# Side-chain recognition at the surface of a Kordia carboxypeptidase family protein

The target is a carboxypeptidase family protein from Kordia, possibly a single domain of it.

Target sequence: MNTSALYCSVTDTLGEPLPGVTLMLQNKSKSDSMPITHVTNAKGKSTFADLMPSEYEITVSMVGFQTIKRILTISVNRDLYESFVMQTAPVRE

Starting minibinder: MSRREIFLKIFNEYSSPMSKGETDEEAVIALVRLYYFLKALRKEDPELFKKLAKIAIKEIKEVIEEKKDKMSKENYEIFKEYYERFKKLLEN

This is the structural model for those sequences.
């Protein structure tokens, strides 16, 4: 297999799972590609399957929290596990 | 659009799927989004927060009562847990 999976888990600062968080994954090597958007499930988790090896930027956002941006490197046949802890922020639209 | 109009739009966007969501998961997502929106709103507009929190608490209670037999056990327990959290938010 020449693709990999990215397993994401999102919590608040108390370690409680956060359902409903938007995860947007953008392939940085193909800047004109469509981003892949997922929403965390009831357990605060989401999986991006079948990712081509590349450098990606993940944007983690939810109303009432500071947006997190993180650069991730996906390699061939090497699943990645990422955890995010979100801090509260004023509501902005 | 004013800040309060933006807040009311967000409130309506998140509260509607709690009762009208096509799946339990959509309802849970809406519930949790609404909770953290209101938690943030409490600091930004306490008067509006109090009004909207009272409305949300009533709506969550109605969902719990109406969907007791239609919702998965796991999602139902999440609704009951957040119902207590919403009440605490208003009390504190």
């Amino acid at each position: 297999m020449n693709t990999s999976a990215l397993y994401c888990s999102v919590t608040d600062t108390l370690g409680e799972p956060l359902p409903g968080v938007t995860l947007m994954l953008q392939n940085k090597s193909k800047s004109d590609s469509m981003p892949i958007t997922h929403v965390t499930n009831a357990k605060g988790k989401s999986t991006f399957a079948d990712l081509m090896p590349s450098e990606y930027e993940i944007t983690v956002s939810m109303v009432g929290f500071q947006t997190i941006k993180r650069i991730l490197t996906i390699s061939v046949n090497r699943d990645l596990y990422e955890s995010f802890v979100m801090q509260t922020a004023p509501v902005r639209e | 659009m004013s800040r309060r109009e933006i807040f009311l739009k967000i409130f309506n966007e998140y509260s509607s799927p709690m009762s009208k969501g096509e799946t339990d998961e959509e309802a849970v997502i809406a519930l949790v989004r609404l909770y953290y929106f209101l938690k943030a709103l409490r600091k930004e507009d306490p008067e509006l927060f109090k009004k909207l929190a009272k409305i949300a608490i009533k709506e969550i209670k109605e969902v719990i009562e109406e969907k007791k037999d239609k919702m998965s056990k796991e999602n139902y327990e999440i609704f009951k847990e957040y119902y207590e959290r919403f009440k605490k938010l208003l009390e504190n």

All structures and outcomes here are computed by a structural model and remain unverified by experiment.

## Helix 2 and its neighbors

The first variant combines I6R and R33Y. In the starting design, the initial template, binder I6 rests against target E93, while binder R33 lies across target G20 and M62 and hydrogen-bonds to the G20 backbone. The probable effect is a large impairment. The model cannot place the variant reliably. Tyrosine may be unable to reproduce arginine's backbone bond, but either mutation could be responsible.

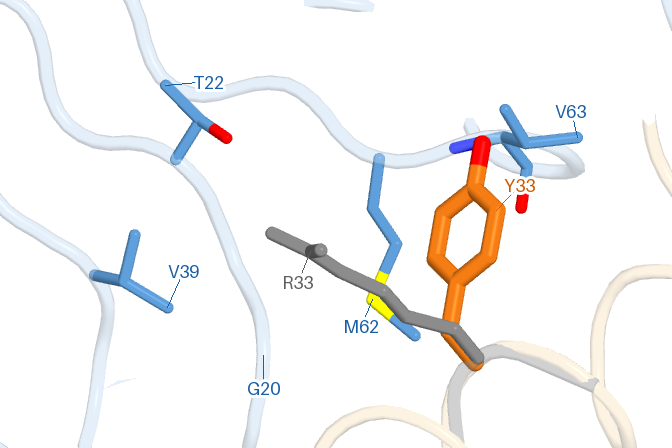
R33Y, overlaid on the template's pose near target G20, T22, V39, M62 and V63, with the old side chain gray, the new one orange and target residues blue. These views use one predicted model apiece and draw its polar contacts as dashes; the text follows the consensus of the predictions, so the two can differ.

Next come V32Y and I78V. Binder V32 meets target P19, and I78, on helix 4, only grazes target A42. This variant gives a predicted loss of affinity. Its position on the target is uncertain; the tyrosine ring may crowd P19, while valine shortens an already marginal reach toward A42.

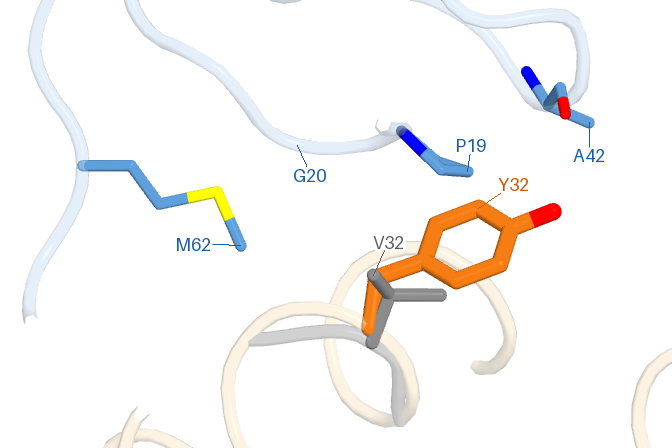
V32Y, overlaid on the template's pose near target P19, G20, A42 and M62.

Y36W and R85D are assessed together with I78V, again at the position facing target A42. Binder Y36 nestles against target L18, M62 and F65, and binder R85 forms a salt bridge with target E16. The variant is predicted to underperform the template badly. No dependable binding mode emerges. Aspartate would turn attraction to E16 into repulsion, and tryptophan may fit the hydrophobic patch poorly.

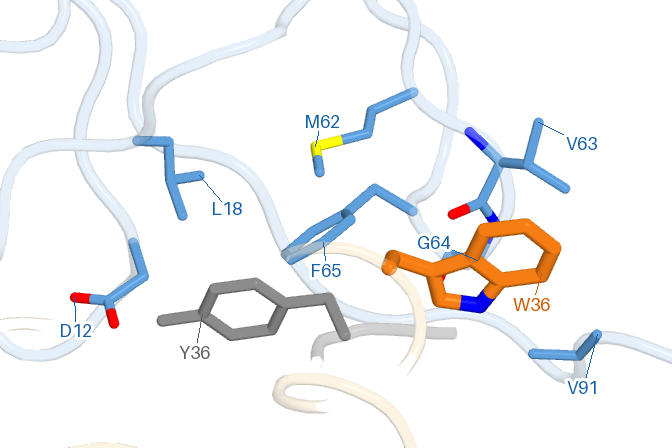
Y36W among target D12, L18, M62, V63, G64, F65 and V91.

Under evaluation next are I29V, R33E and Y36E, all on helix 2. Binder I29 covers target G20 and V39, R33 bonds to the target's G20 backbone, and Y36 occupies its L18, M62 and F65 patch. The result is expected to be a much looser binder, and the model settles on no arrangement for it. Glutamate cannot normally donate arginine's hydrogen bond, and burying its charge against nonpolar residues would be costly, although the individual effects are not separated.

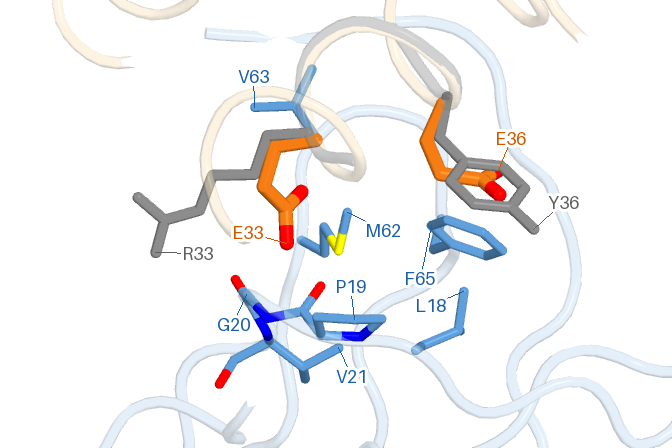
Y36E and R33E, overlaid on the template's pose near target L18, P19, G20, V21, M62, V63 and F65.

## Around target A42 and V63

I78L alone changes the isoleucine that skims target A42. It is a probable improvement and becomes the template. Leucine makes a firm contact with A42. Because the two residues are isomers, shape is the likely cause: leucine branches farther from the backbone and may reach the target more squarely. It also favors helices more than isoleucine does.

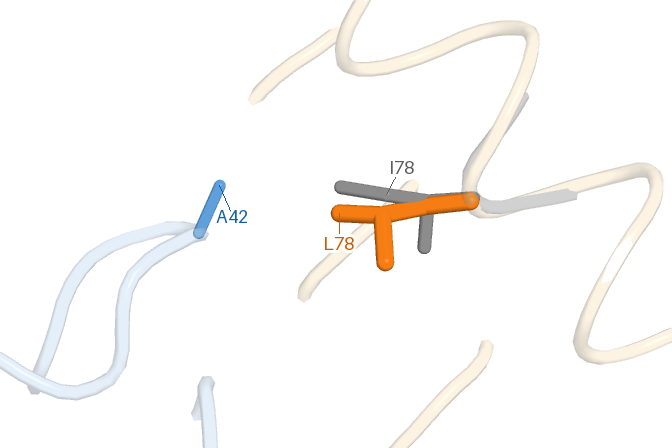
I78L beside target A42.

F37Y adds a hydroxyl to the binder ring that lies against target V63 and V91. The variant shows a large predicted loss of affinity and cannot be positioned with confidence. The hydroxyl is the only difference, so the ring's tip may lack either the room or a partner for a polar group.

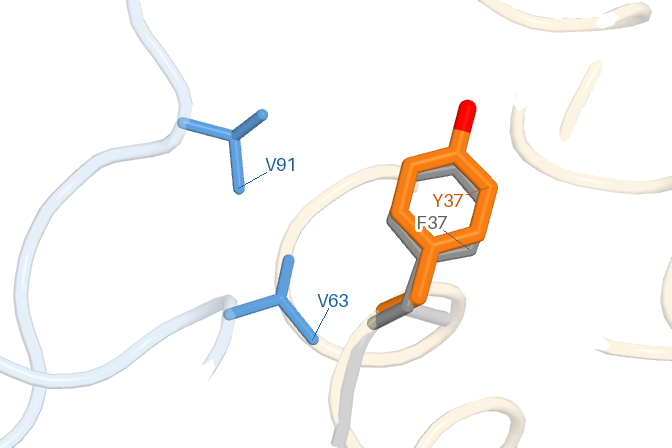
F37Y beside target V63 and V91.

## The target's G20, T40 and P90–E93 backbone

I6F, I29Q and E44Q are assessed as a group. Binder I6 touches target E93, I29 touches target G20 and V39, and E44 lies along target P90 and V91, hydrogen-bonding to the V91 backbone. The variant is predicted to outperform the template by a wide margin, and all three mutations are carried forward.

Binder F6 now spans target R92 as well as E93. Binder Q29 retains the G20 and V39 contacts and adds a hydrogen bond to the target's T40 backbone, while Q44 keeps glutamate's contacts without its charge. Broader coverage and the added bond plausibly both help, but this variant cannot apportion the credit.

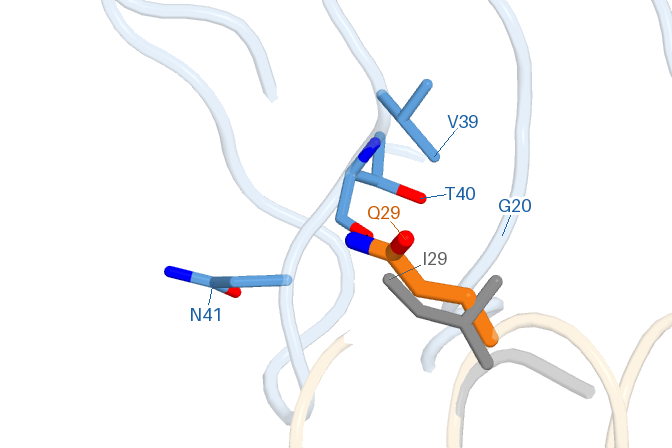
I29Q near target G20, V39, T40 and N41.

## Target P19 and E16

The next pair is V32A and E81K. Binder V32 sits against target P19, and binder E81 holds a negative charge close to target E16. The resulting design is predicted to bind more tightly and becomes the template.

Binder A32 still touches P19, and K81 turns the repulsion into a salt bridge with E16. Elsewhere, binder I10 gains contact with target V63 and binder V28 with target A42, while R33 gives up a hydrogen bond to target T22. The smaller alanine may let the helix settle closer, though the charge reversal could equally explain the gain.

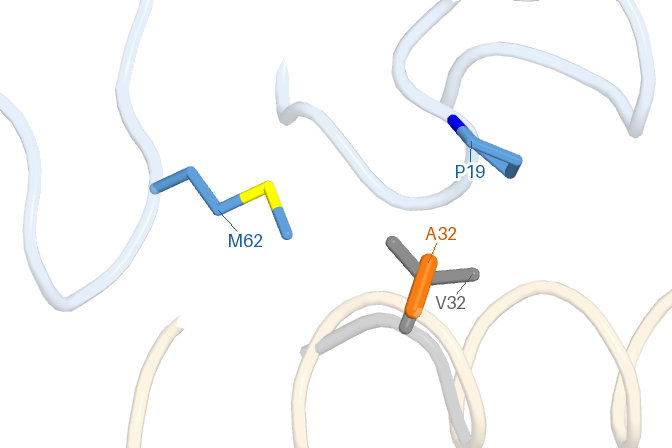
V32A beside target P19 and M62.

## Helix 1 and the target's V63 and P90–E93 surface

F7L replaces a helix 1 ring that touches target V91. It is a probable impairment. Leucine still reaches V91, but binder I10 loses target V63. The larger ring may help hold helix 1 in position, a role that simply touching V91 does not fulfill.

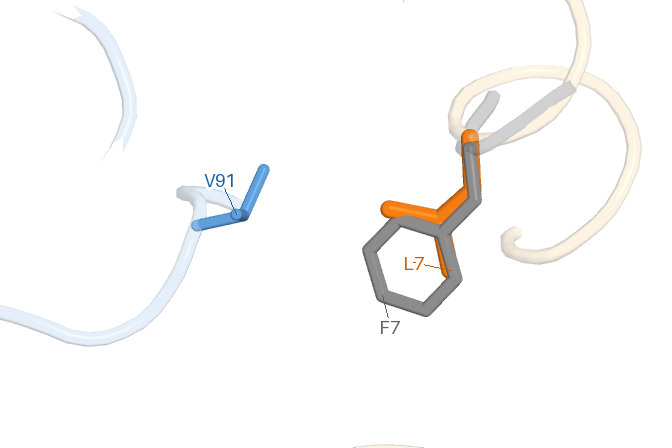
F7L beside target V91.

Y14I is paired with Q44W. Binder Y14 contacts target V63, and Q44 runs along target P90 and V91, with its bond to the V91 backbone. Predicted affinity falls sharply. Binder I14 keeps V63, whereas W44 touches only V91 and makes no backbone bond; binder F6 also loses target E93. The bulky indole may disturb this stretch of the target, although Y14I could contribute too.

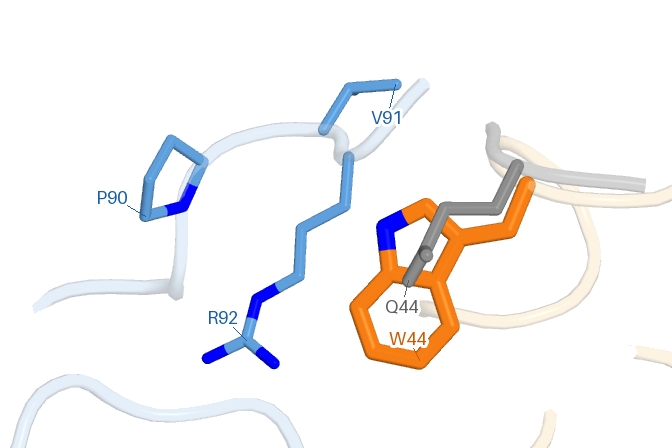
Q44W near target P90, V91 and R92.

F6Q is assessed alone, removing the ring that spans target R92 and E93. The variant is predicted to underperform the template. Glutamine reaches only E93, and binder I10 again loses target V63. A flat, nonpolar ring probably covers the aliphatic parts of the two charged side chains better than a flexible amide does. This supports a share for I6F in the earlier gain.

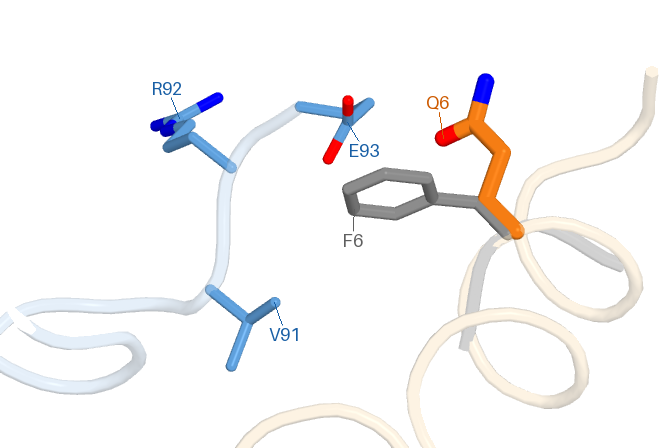
F6Q near target V91, R92 and E93.

## The face of helix 2 and its flanking contacts

A32L and A40P alter two binder alanines: A32 meets target P19, and A40 brushes target G64, A89 and V91. This is expected to be a far looser binder, for which the model finds no convincing placement. Leucine may be too large opposite P19, as tyrosine may have been. Proline, lacking a backbone NH, could also distort helix 2 enough to account for the loss by itself.

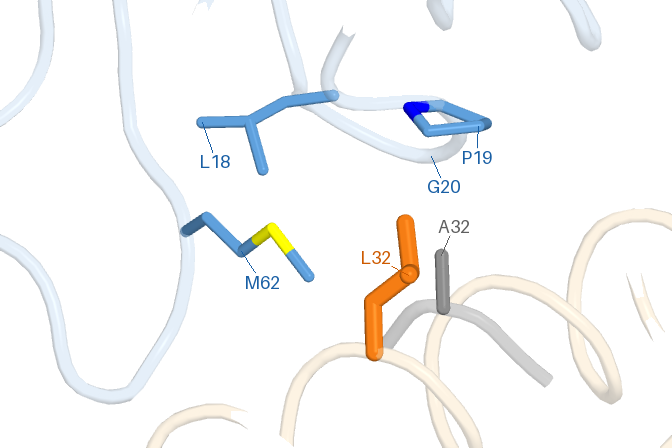
A32L near target L18, P19, G20 and M62.

V28F accompanies R85F. Binder V28 touches target P19 and A42, and R85 pairs with target E16. A large impairment is probable, and the geometry of the complex is left unresolved. Phenylalanine cannot make the salt bridge at position 85 and may overfill the space at position 28; neither explanation is tested alone.

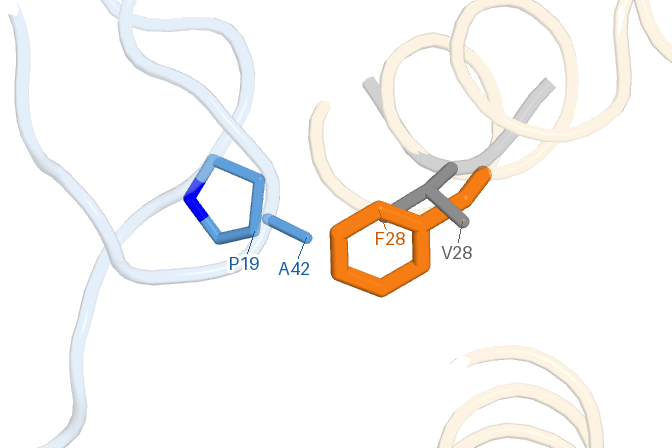
V28F, overlaid on the template's pose beside target P19 and A42.

F6M, F37L and Q44P all face the target's P90–E93 stretch. Binder F6 covers R92 and E93, F37 bridges V63 and V91, and Q44 lies along P90 and bonds to the V91 backbone. The variant suffers a steep predicted loss of affinity.

Neither M6 nor P44 holds a stable contact, and L37 keeps only V63. Binder F7 loses target V91, I10 loses V63, and Y36 loses a hydrogen bond to D12. New contacts, from binder R33 to target T22, Y36 to V63 and E74 to K43, evidently do not compensate. The pattern suggests that the target's whole P90–E93 stretch comes away from the binder.

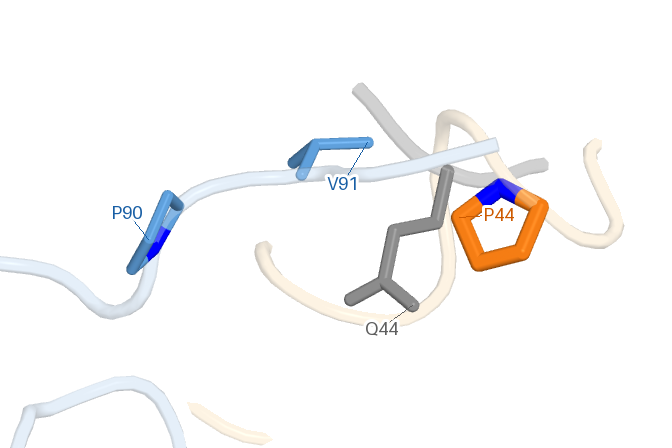
Q44P beside target P90 and V91.

F6Y and F37S are assessed together, changing the binder ring on target R92 and E93 and the one on target V63 and V91. The variant is predicted to fall far short of the template. Binder Y6 has no persistent contact, and S37 touches only V63. Binder R33 regains its bond to target T22, but I10 loses target V63 and Y36 its bond to target D12. Serine, like leucine, seems too short to bridge the valines, so tyrosine's disengagement may reflect that disturbance rather than its own hydroxyl.

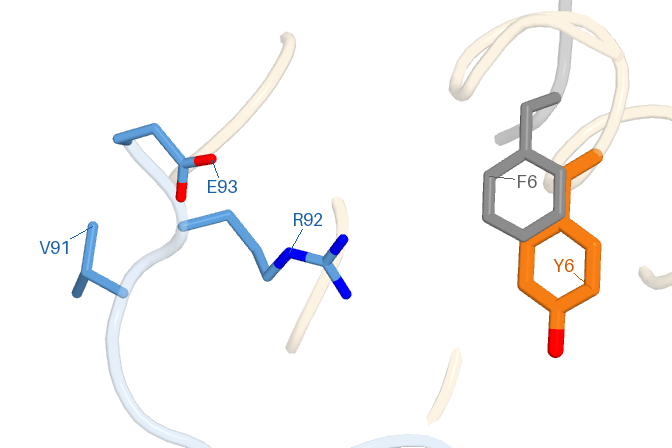
F6Y near target V91, R92 and E93.

A32R is evaluated with Q44F. Binder A32 faces target P19, and Q44 contacts target P90 and bonds to the V91 backbone. The design is expected to bind much more loosely, and no trustworthy complex is obtained. Arginine would bring bulk and charge against P19, while a phenylalanine side chain cannot replace the hydrogen bond. Either could be decisive.

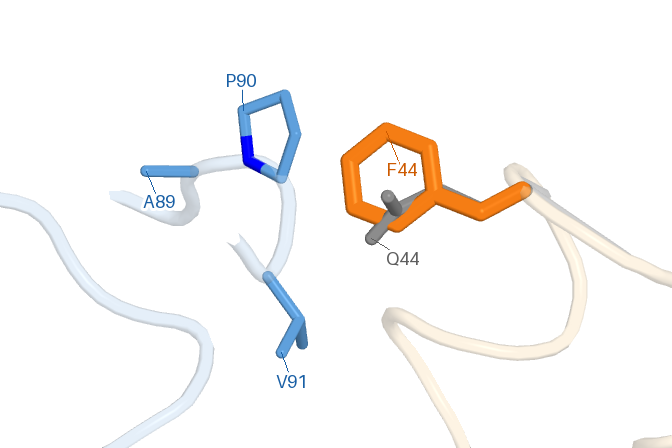
Q44F, overlaid on the template's pose near target A89, P90 and V91.

## What the target asks of a binder

The best design carries I6F, I29Q, V32A, E44Q, I78L and E81K. It is predicted to bind far better than the starting design, with a confidently modelled interface.

Final sequence: MSRREFFLKIFNEYSSPMSKGETDEEAVQALARLYYFLKALRKQDPELFKKLAKIAIKEIKEVIEEKKDKMSKENYELFKKYYERFKKLLEN

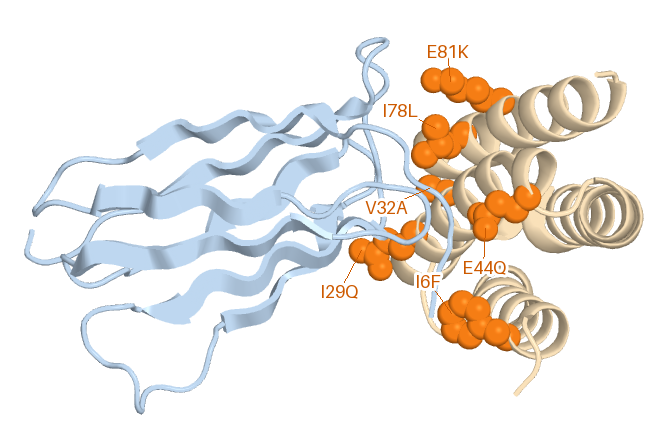
The final complex, with the target pale blue, the binder pale orange and side chains that differ from the start as orange spheres.

The predictions favor phenylalanine at binder positions 6, 7 and 37, covering target R92, E93, V91 and V63, and leucine at 78 against target A42. Single mutations support each of these choices. Binder I10 and Y14 add cover for target V63, while Y36 occupies the target's L18, M62 and F65 patch and bonds to D12.

The remaining preferences rest on combined mutations and are less certain. The model favors polar side chains that hydrogen-bond to the target's backbone: Q29 to T40, R33 to G20 and Q44 to V91. It also favors compact residues at binder positions 28 and 32, opposite target P19, and positive charges at 81 and 85, beside target E16.

The predictions argue against bulk opposite P19, acidic residues near E16 or the hydrophobic patch, aromatic residues at 44, proline in helix 2, and a hydroxyl or shorter side chain at 37.